# A nanobody against a DUF5666 domain, mutant by mutant

The target is a DUF5666 domain-containing protein from a Vulcanimicrobiota bacterium, and the binder is a 119-residue nanobody. Nothing here is measured; every structure and every effect is predicted.

Target sequence: MKRSFFLLSAMLALAPSALWAHPSHTLSFSGRLVGIHYQQPSIDVRVGAKTLEVRVTPNTSIQRSGVFATLASLRLGDRVEVLAARSGKMLVAQSISAH

Starting nanobody: QVQLVESGGGLVQAGGSLRLSCAASGYIDSIHFMGWYRQAPGKERELVAGIFMSYGSTYYADSVKGRFTISRDNAKNTVYLQMNSLKPEDTAVYYCAALLDVLSGGSYWGQGTQVTVSS

In silico complex, binder last:
Amino acid sequence: MKRSFFLLSAMLALAPSALWAHPSHTLSFSGRLVGIHYQQPSIDVRVGAKTLEVRVTPNTSIQRSGVFATLASLRLGDRVEVLAARSGKMLVAQSISAH
Amino acid sequence: QVQLVESGGGLVQAGGSLRLSCAASGYIDSIHFMGWYRQAPGKERELVAGIFMSYGSTYYADSVKGRFTISRDNAKNTVYLQMNSLKPEDTAVYYCAALLDVLSGGSYWGQGTQVTVSS
């Protein structure tokens, strides 16, 4: 029997595919709800000294106090936790949790 | 400066269960959200489930609600994804992610773990 395939594997480095799998446009933040725009629809969230507008879509998960809710259940002054995807200059909410 | 260590992937038959773990270490005080994303061949990467570090709110994609549960152990800085009632459609590479607050910016990612659900 021959043993000549001492082939090596290099391990290879994984490609940096891990970088390709990263959703580099996903952002997380919390702040105060200071605006609600029903016709866009979108919300304005104050985070530190900045106000960020975040669009709301039919796929956005909305909760208030741990219960599934809709945009209409949110109130100005709520503390909100937001997960959003950036698309160009726009932020699109994946999740909004108000308290 | 955050390292994420994933474990728990593998091969399982439809209807089975797996539990993924992701332990965070390093400068973890800046992490605002931890969760799991997945990418199946030919599809875009999607957020599966996650938890906010501030108030502990959770997120689940519609395709996994009722079957997957995310939890965290703050003492160990570890997030778990319990995956029950697995379906072939859940087959994907699962990535743990830690997202910093938007003002700090940035994210950290695990290397991915394969989950394969055979019928």

Numbering is sequential along each chain, with no antibody scheme, and residues are the nanobody's unless assigned to the target.

The nanobody sits mainly on the target's β-strands. In CDR1, His32 hydrogen-bonds to target Ser28 and Ser30, and Phe33 rests on target Leu83. CDR2 lays Phe52 across target Glu81, Val82 and Leu83, while Ser54, Tyr55 and Ser57 make polar contacts nearby. CDR3 runs along target Thr26 to Phe29, and framework residues Tyr37, Arg45 and Trp109 gather around target Pro23.

Each mutant is made from, and compared with, the best design so far, which I call the template.

## 1. F33G, S54Y and Y59P

Phe33 covers target Leu83, Ser54 hydrogen-bonds to target Glu81, and Tyr59, in CDR2, lies against target Ser61 and Ser95. When these replacements enter the template, predicted binding is greatly weakened.

No reliable pose emerges. Glycine removes a side chain, tyrosine adds bulk and proline could distort a strand, but their effects cannot be separated.

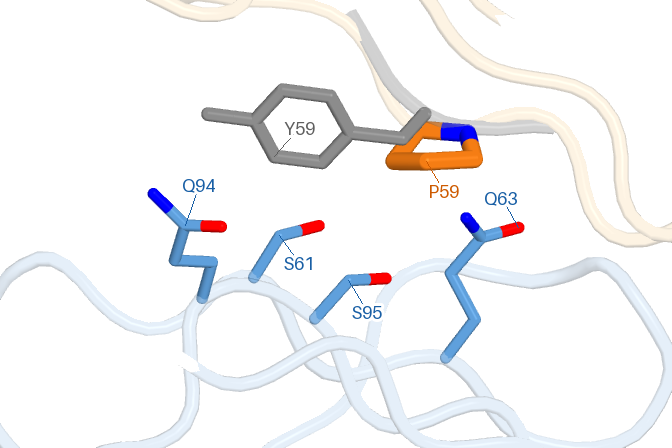
Y59P overlaid on the earlier pose, with the old side chain gray, the new one orange, and target Ser61, Gln63, Gln94 and Ser95 blue. The close-ups each come from a single predicted structure, whose polar contacts are dashed; some don't hold up in repeat predictions, and the text doesn't count them.

## 2. F33H

Here only Phe33, the CDR1 ring on target Leu83, is replaced. The predicted outlook for binding is positive, and this mutant becomes the template.

His33 keeps that contact. Phe52 now also reaches target Ser95 and Ser97, and Ser57 hydrogen-bonds to the latter. Tyr37 and Arg45 leave target Pro23, and Ser54 loses its bond to target Glu81. A smaller, more polar ring may let CDR2 settle better.

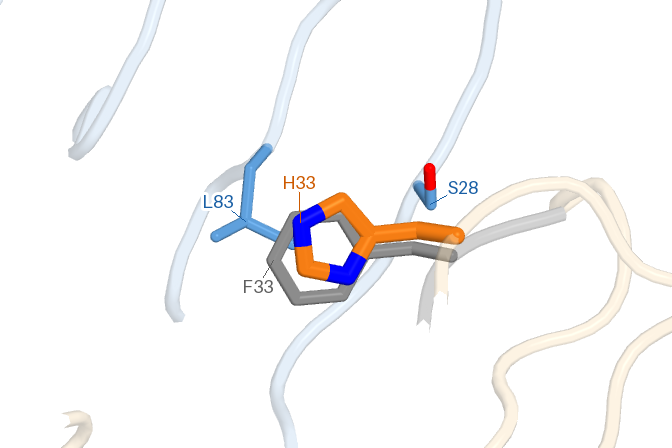
F33H beside target Ser28 and Leu83.

## 3. F52K

Phe52 in CDR2 spans target Glu81, Val82, Leu83, Ser95 and Ser97. The lysine mutant is predicted to bind far less strongly than the template.

It cannot be placed with confidence. Lysine might pair with target Glu81, but a flexible, charged chain is probably a poor substitute for a flat ring covering two strands.

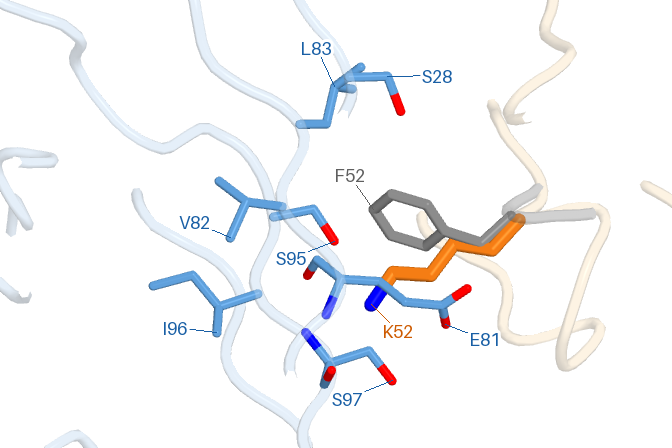
F52K overlaid on the earlier pose, near target Glu81, Val82, Leu83, Ser95 and Ser97.

## 4. L103N

Leu103 in CDR3 leans on target Val47. In the L103N mutant, the modelled association is about as strong as in the template, which is retained.

Asn103 finds no lasting partner, while Ser54 regains its hydrogen bond to target Glu81. Either the leucine contributes little in this pose, or the changes offset each other.

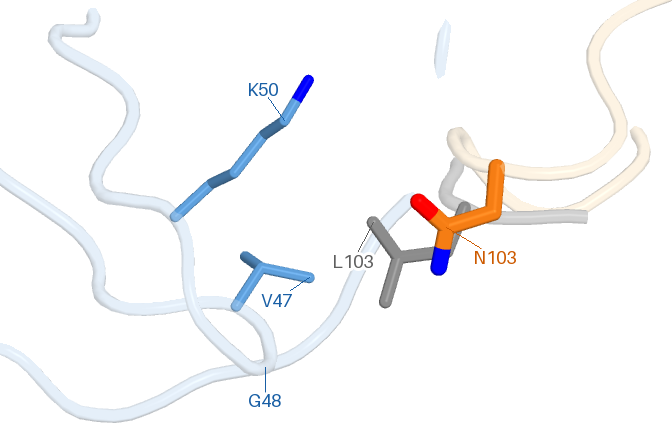
L103N with target Val47, Gly48 and Lys50.

## 5. V102T

Val102 in CDR3 touches target Leu27 and Phe29 and pairs backbone to backbone with target Ser28. With threonine, the computed interaction gains strength over the template, and V102T is carried forward.

Thr102 keeps the backbone bond but gives up the packing. Its neighbour Asp101 now meets target Phe29 and hydrogen-bonds to the backbone and side chain of target Ser30. Exchanging a methyl for a hydroxyl may help indirectly, by repositioning the loop.

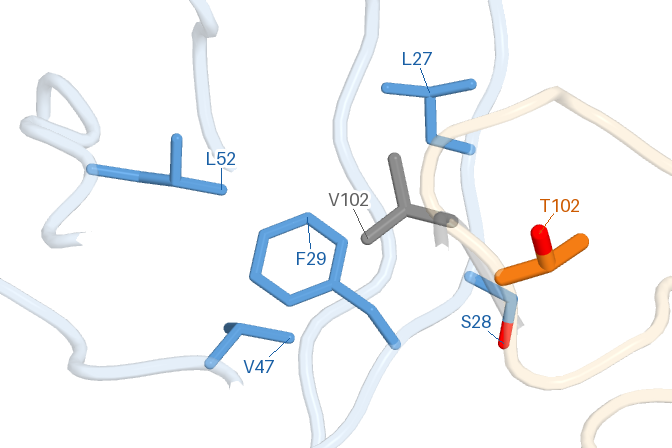
V102T near target Leu27, Ser28 and Phe29.

## 6. S107P

Ser107, late in CDR3, has no persistent contact with the target. When proline is introduced, predicted binding is weakened.

Pro107 reaches target Ser24, but Asp101 loses its hold on target Phe29 and Ser30. Proline's restricted backbone plausibly disturbs the loop shape that the aspartate needs.

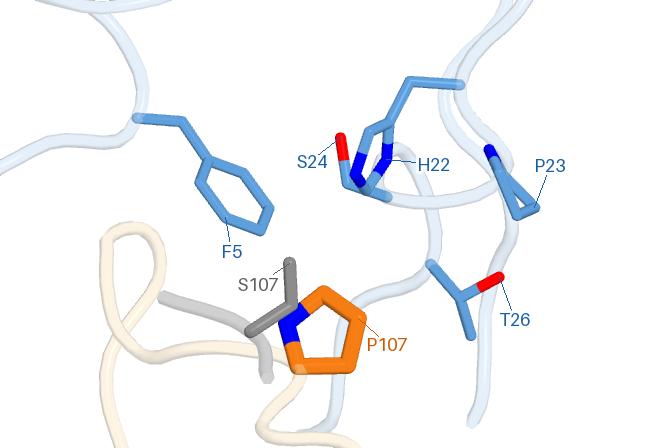
S107P near target Pro23, Ser24 and Thr26.

## 7. D101E

Asp101 in CDR3 lies against target Phe29 and bonds to target Ser30. For glutamate, the computed binding outlook is negative.

Glu101 keeps only the bond to the backbone of target Ser30. His32 gains a bond to that serine but leaves target Glu81, and Tyr59 picks up target Gln94. The extra methylene probably carries the carboxylate past its best position.

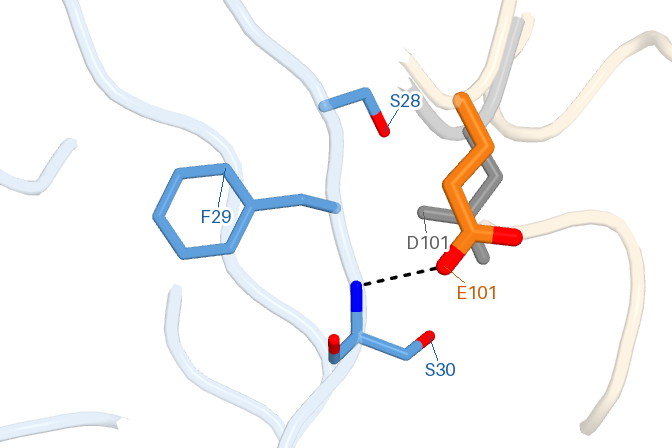
D101E alongside target Ser28, Phe29 and Ser30.

## 8. H33I, S54K and T102L

His33 sits on target Leu83, Ser54 grazes target Glu81, and Thr102 pairs with the backbone of target Ser28. This mutant is expected to bind much less strongly than the template.

Those contacts persist, and Leu102 adds packing against target Leu27 and Phe29, but the pose shifts. Although Tyr37 and Leu47 gain contacts, Phe52 comes off target Ser95 and Ser97. That may be the cost, though no single replacement can be blamed.

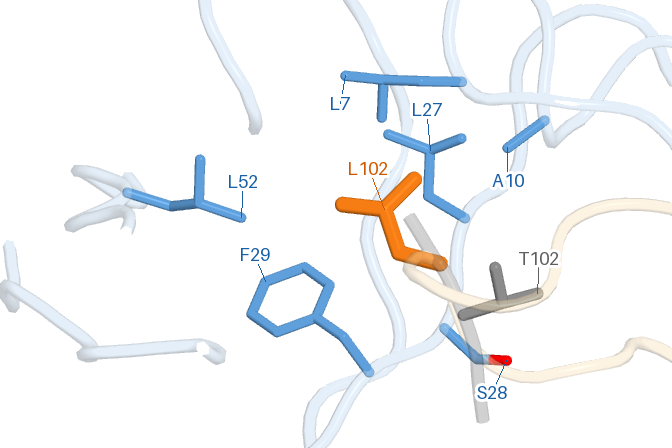
T102L near target Leu27, Ser28, Phe29 and Leu52.

## 9. F52L

Phe52 still bridges the target strands bearing Leu83 and Ser97. In the leucine mutant, the predicted association is far weaker than in the template.

There is no trustworthy pose. Since both lysine and leucine fare badly, the site seems to need the ring's breadth and flatness, which hydrophobicity alone cannot supply.

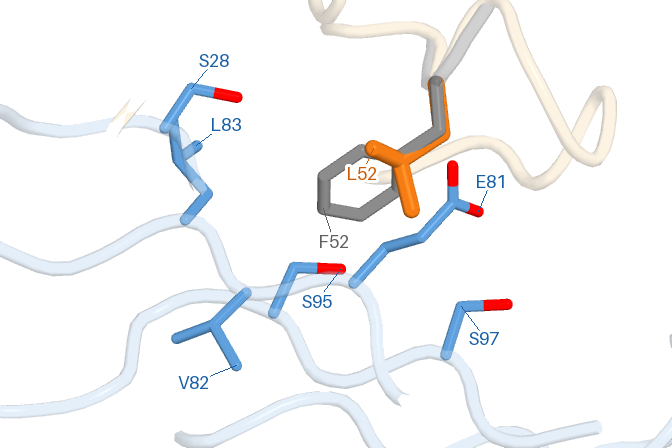
F52L overlaid on the earlier pose, with target Glu81, Val82, Leu83, Ser95 and Ser97.

## 10. H33I, D101H and L103R

His33 contacts target Leu83, Asp101 holds target Phe29 and Ser30, and Leu103 now nestles among target Phe29, Val47 and Leu52. The mutant's modelled interaction loses a great deal of strength against the template.

The complex is too uncertain to read. Losing the aspartate's bonds and bringing charge to a hydrophobic patch are both plausible causes, and Ile33 may contribute.

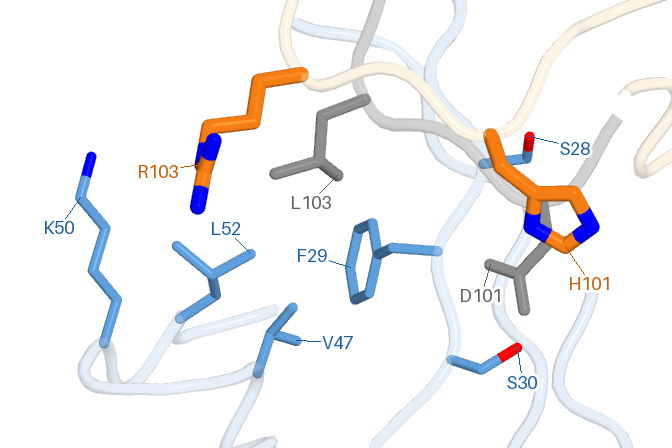
L103R and D101H with target Phe29, Ser30, Val47 and Leu52.

## 11. S54R, D101G and S107P

Ser54 only brushes target Glu81, Asp101 engages target Phen29's ring and Ser30, and Ser107 has no regular partner. When all three are replaced, predicted binding improves, and the mutant becomes the template.

Arg54 lies against target Arg79 despite their like charges. Gly101 skims target Ser28 and Phe29, and Pro107 skims target Pro23, Ser24 and Thr26. His32 bonds to target Ser30 while leaving target Glu81, Arg45 returns to target Pro23, and Thr102 loses its backbone bond.

Proline alone was unfavourable, so context matters. Perhaps glycine gives CDR3 the freedom to accommodate it, but the gain belongs to the set.

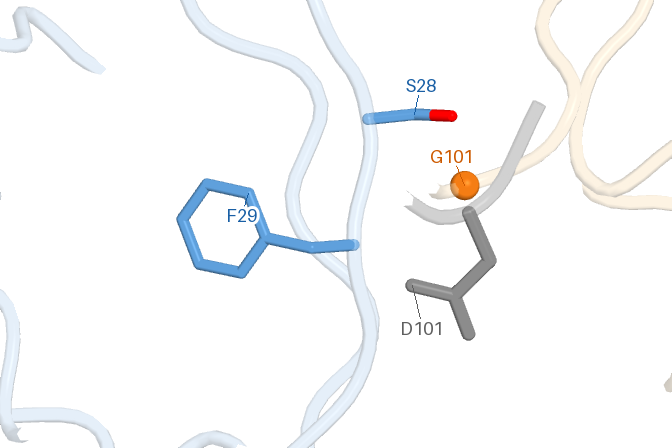
D101G near target Ser28 and Phe29, with the old binder overlaid on the new pose.

## 12. L103N

In this template, Leu103 rests on target Phe29 and Leu52. The predicted binding outlook for asparagine is negative.

Asn103 again makes no stable contact. The same replacement was neutral earlier, which suggests that the leucine has since found a more useful hydrophobic seat.

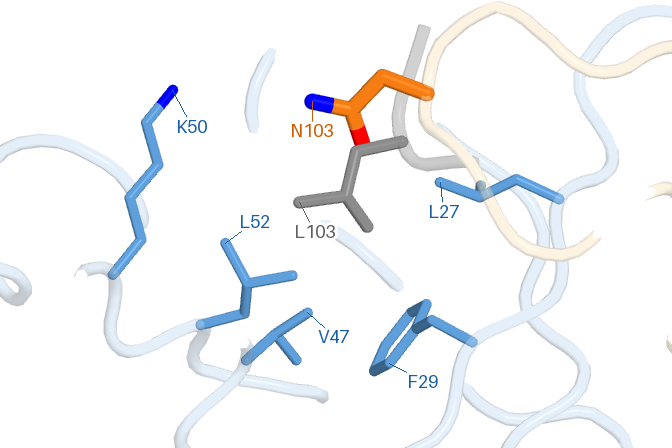
L103N with target Leu27, Phe29, Val47 and Leu52.

## 13. H32N, L99I and T102V

His32 bonds to target Ser28 and Ser30 and touches target Phe29. In CDR3, Leu99 lies along target Thr26 to Ser28, and Thr102 grazes target Leu27 and Ser28. The mutant is computed to bind far less strongly than the template.

Asn32 bonds only to the backbone of target Ser28. Ile99 keeps the leucine's contacts, and Val102 meets target Leu27 and Phe29 as Leu103 loses its seat. I suspect the loss of the histidine, but no mutant isolates it.

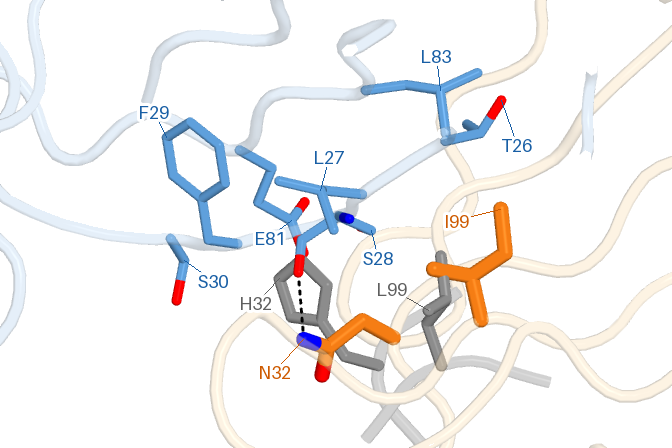
H32N and L99I along target Thr26 to Ser30.

## 14. Y55G, L99I and L100Y

Tyr55 in CDR2 lies against target Glu81 and His99, Leu99 follows target Thr26 to Ser28, and neighbouring Leu100 has no consistent contact. In this mutant, the predicted association is about as strong as in the template, which stays.

Gly55 bonds through its backbone to target Glu81, Ile99 preserves the packing, and Tyr100 just reaches target Ser28. His32 gains target Glu81, while Leu103 leaves target Phe29 and Leu52. Gains and losses may cancel.

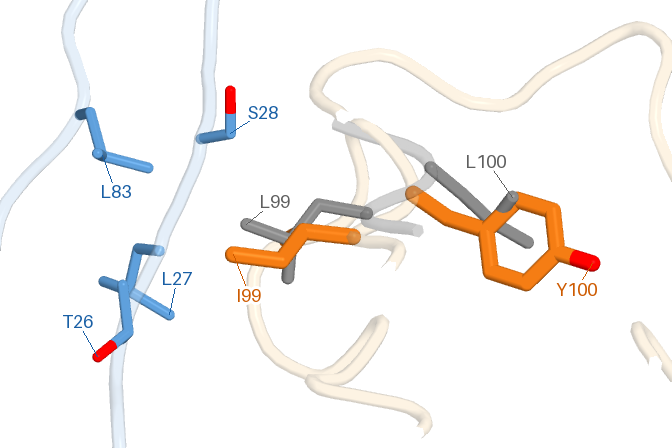
L99I and L100Y with target Thr26, Leu27, Ser28 and Leu83.

## 15. L103R

The template's Leu103 covers target Phe29 and Leu52. With arginine, the modelled interaction loses strength.

Arg103 settles on nothing, although Thr102 now touches target Phe29. As with asparagine, a polar side chain appears ill suited to this greasy patch.

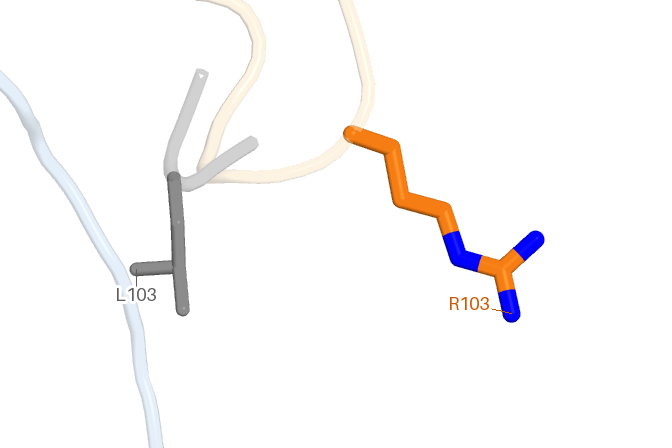
L103R with the old binder overlaid on the new pose and no target residue near enough to draw.

## 16. S57T

Ser57 in CDR2 hydrogen-bonds to target Ser97. When threonine is introduced, predicted binding is essentially unchanged, and the serine stays.

Thr57 keeps the bond and adds packing against the same residue. The hydroxyl seems to serve as before, with little benefit from the methyl.

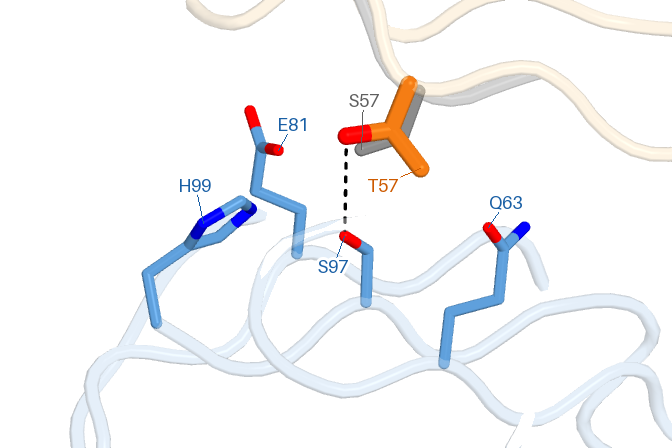
S57T near target Gln63, Glu81, Ser97 and His99.

## The final design and what the target wants

The best design is mutant 11, which carries F33H, S54R, D101G, V102T and S107P. It is predicted to bind far better than the start, with a confidently modelled interface.

Final nanobody: QVQLVESGGGLVQAGGSLRLSCAASGYIDSIHHMGWYRQAPGKERELVAGIFMRYGSTYYADSVKGRFTISRDNAKNTVYLQMNSLKPEDTAVYYCAALLGTLSGGPYWGQGTQVTVSS

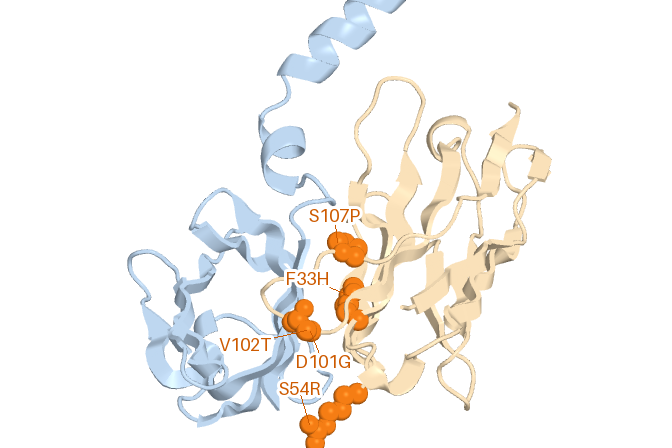
The final complex, with the target pale blue, the binder pale orange and side chains that differ from the start as orange spheres.

The predictions favour a binder that covers the target's strands with rings and nonpolar side chains, bordered by hydrogen bonds. The clearest preference is for Phe52, stretching from target Leu83 to Ser97. Histidine is preferred to phenylalanine at binder position 33, and His32, bonding to target Ser28 and Ser30, looks worth keeping. Either serine or threonine at binder position 57 supplies a hydroxyl for target Ser97.

In CDR3, they favour an aliphatic residue at 99 along target Thr26 to Ser28, threonine over valine at 102, and leucine at 103 once it reaches target Phe29 and Leu52. Arg54, Gly101 and Pro107 are supported only as a group.

They argue against lysine or leucine at binder position 52, polar or charged replacements for a well-seated Leu103, lengthening Asp101 to glutamate, and introducing Pro107 alone. A replacement's predicted effect can change as CDR3 resettles, so it is worth reassessing on each new template.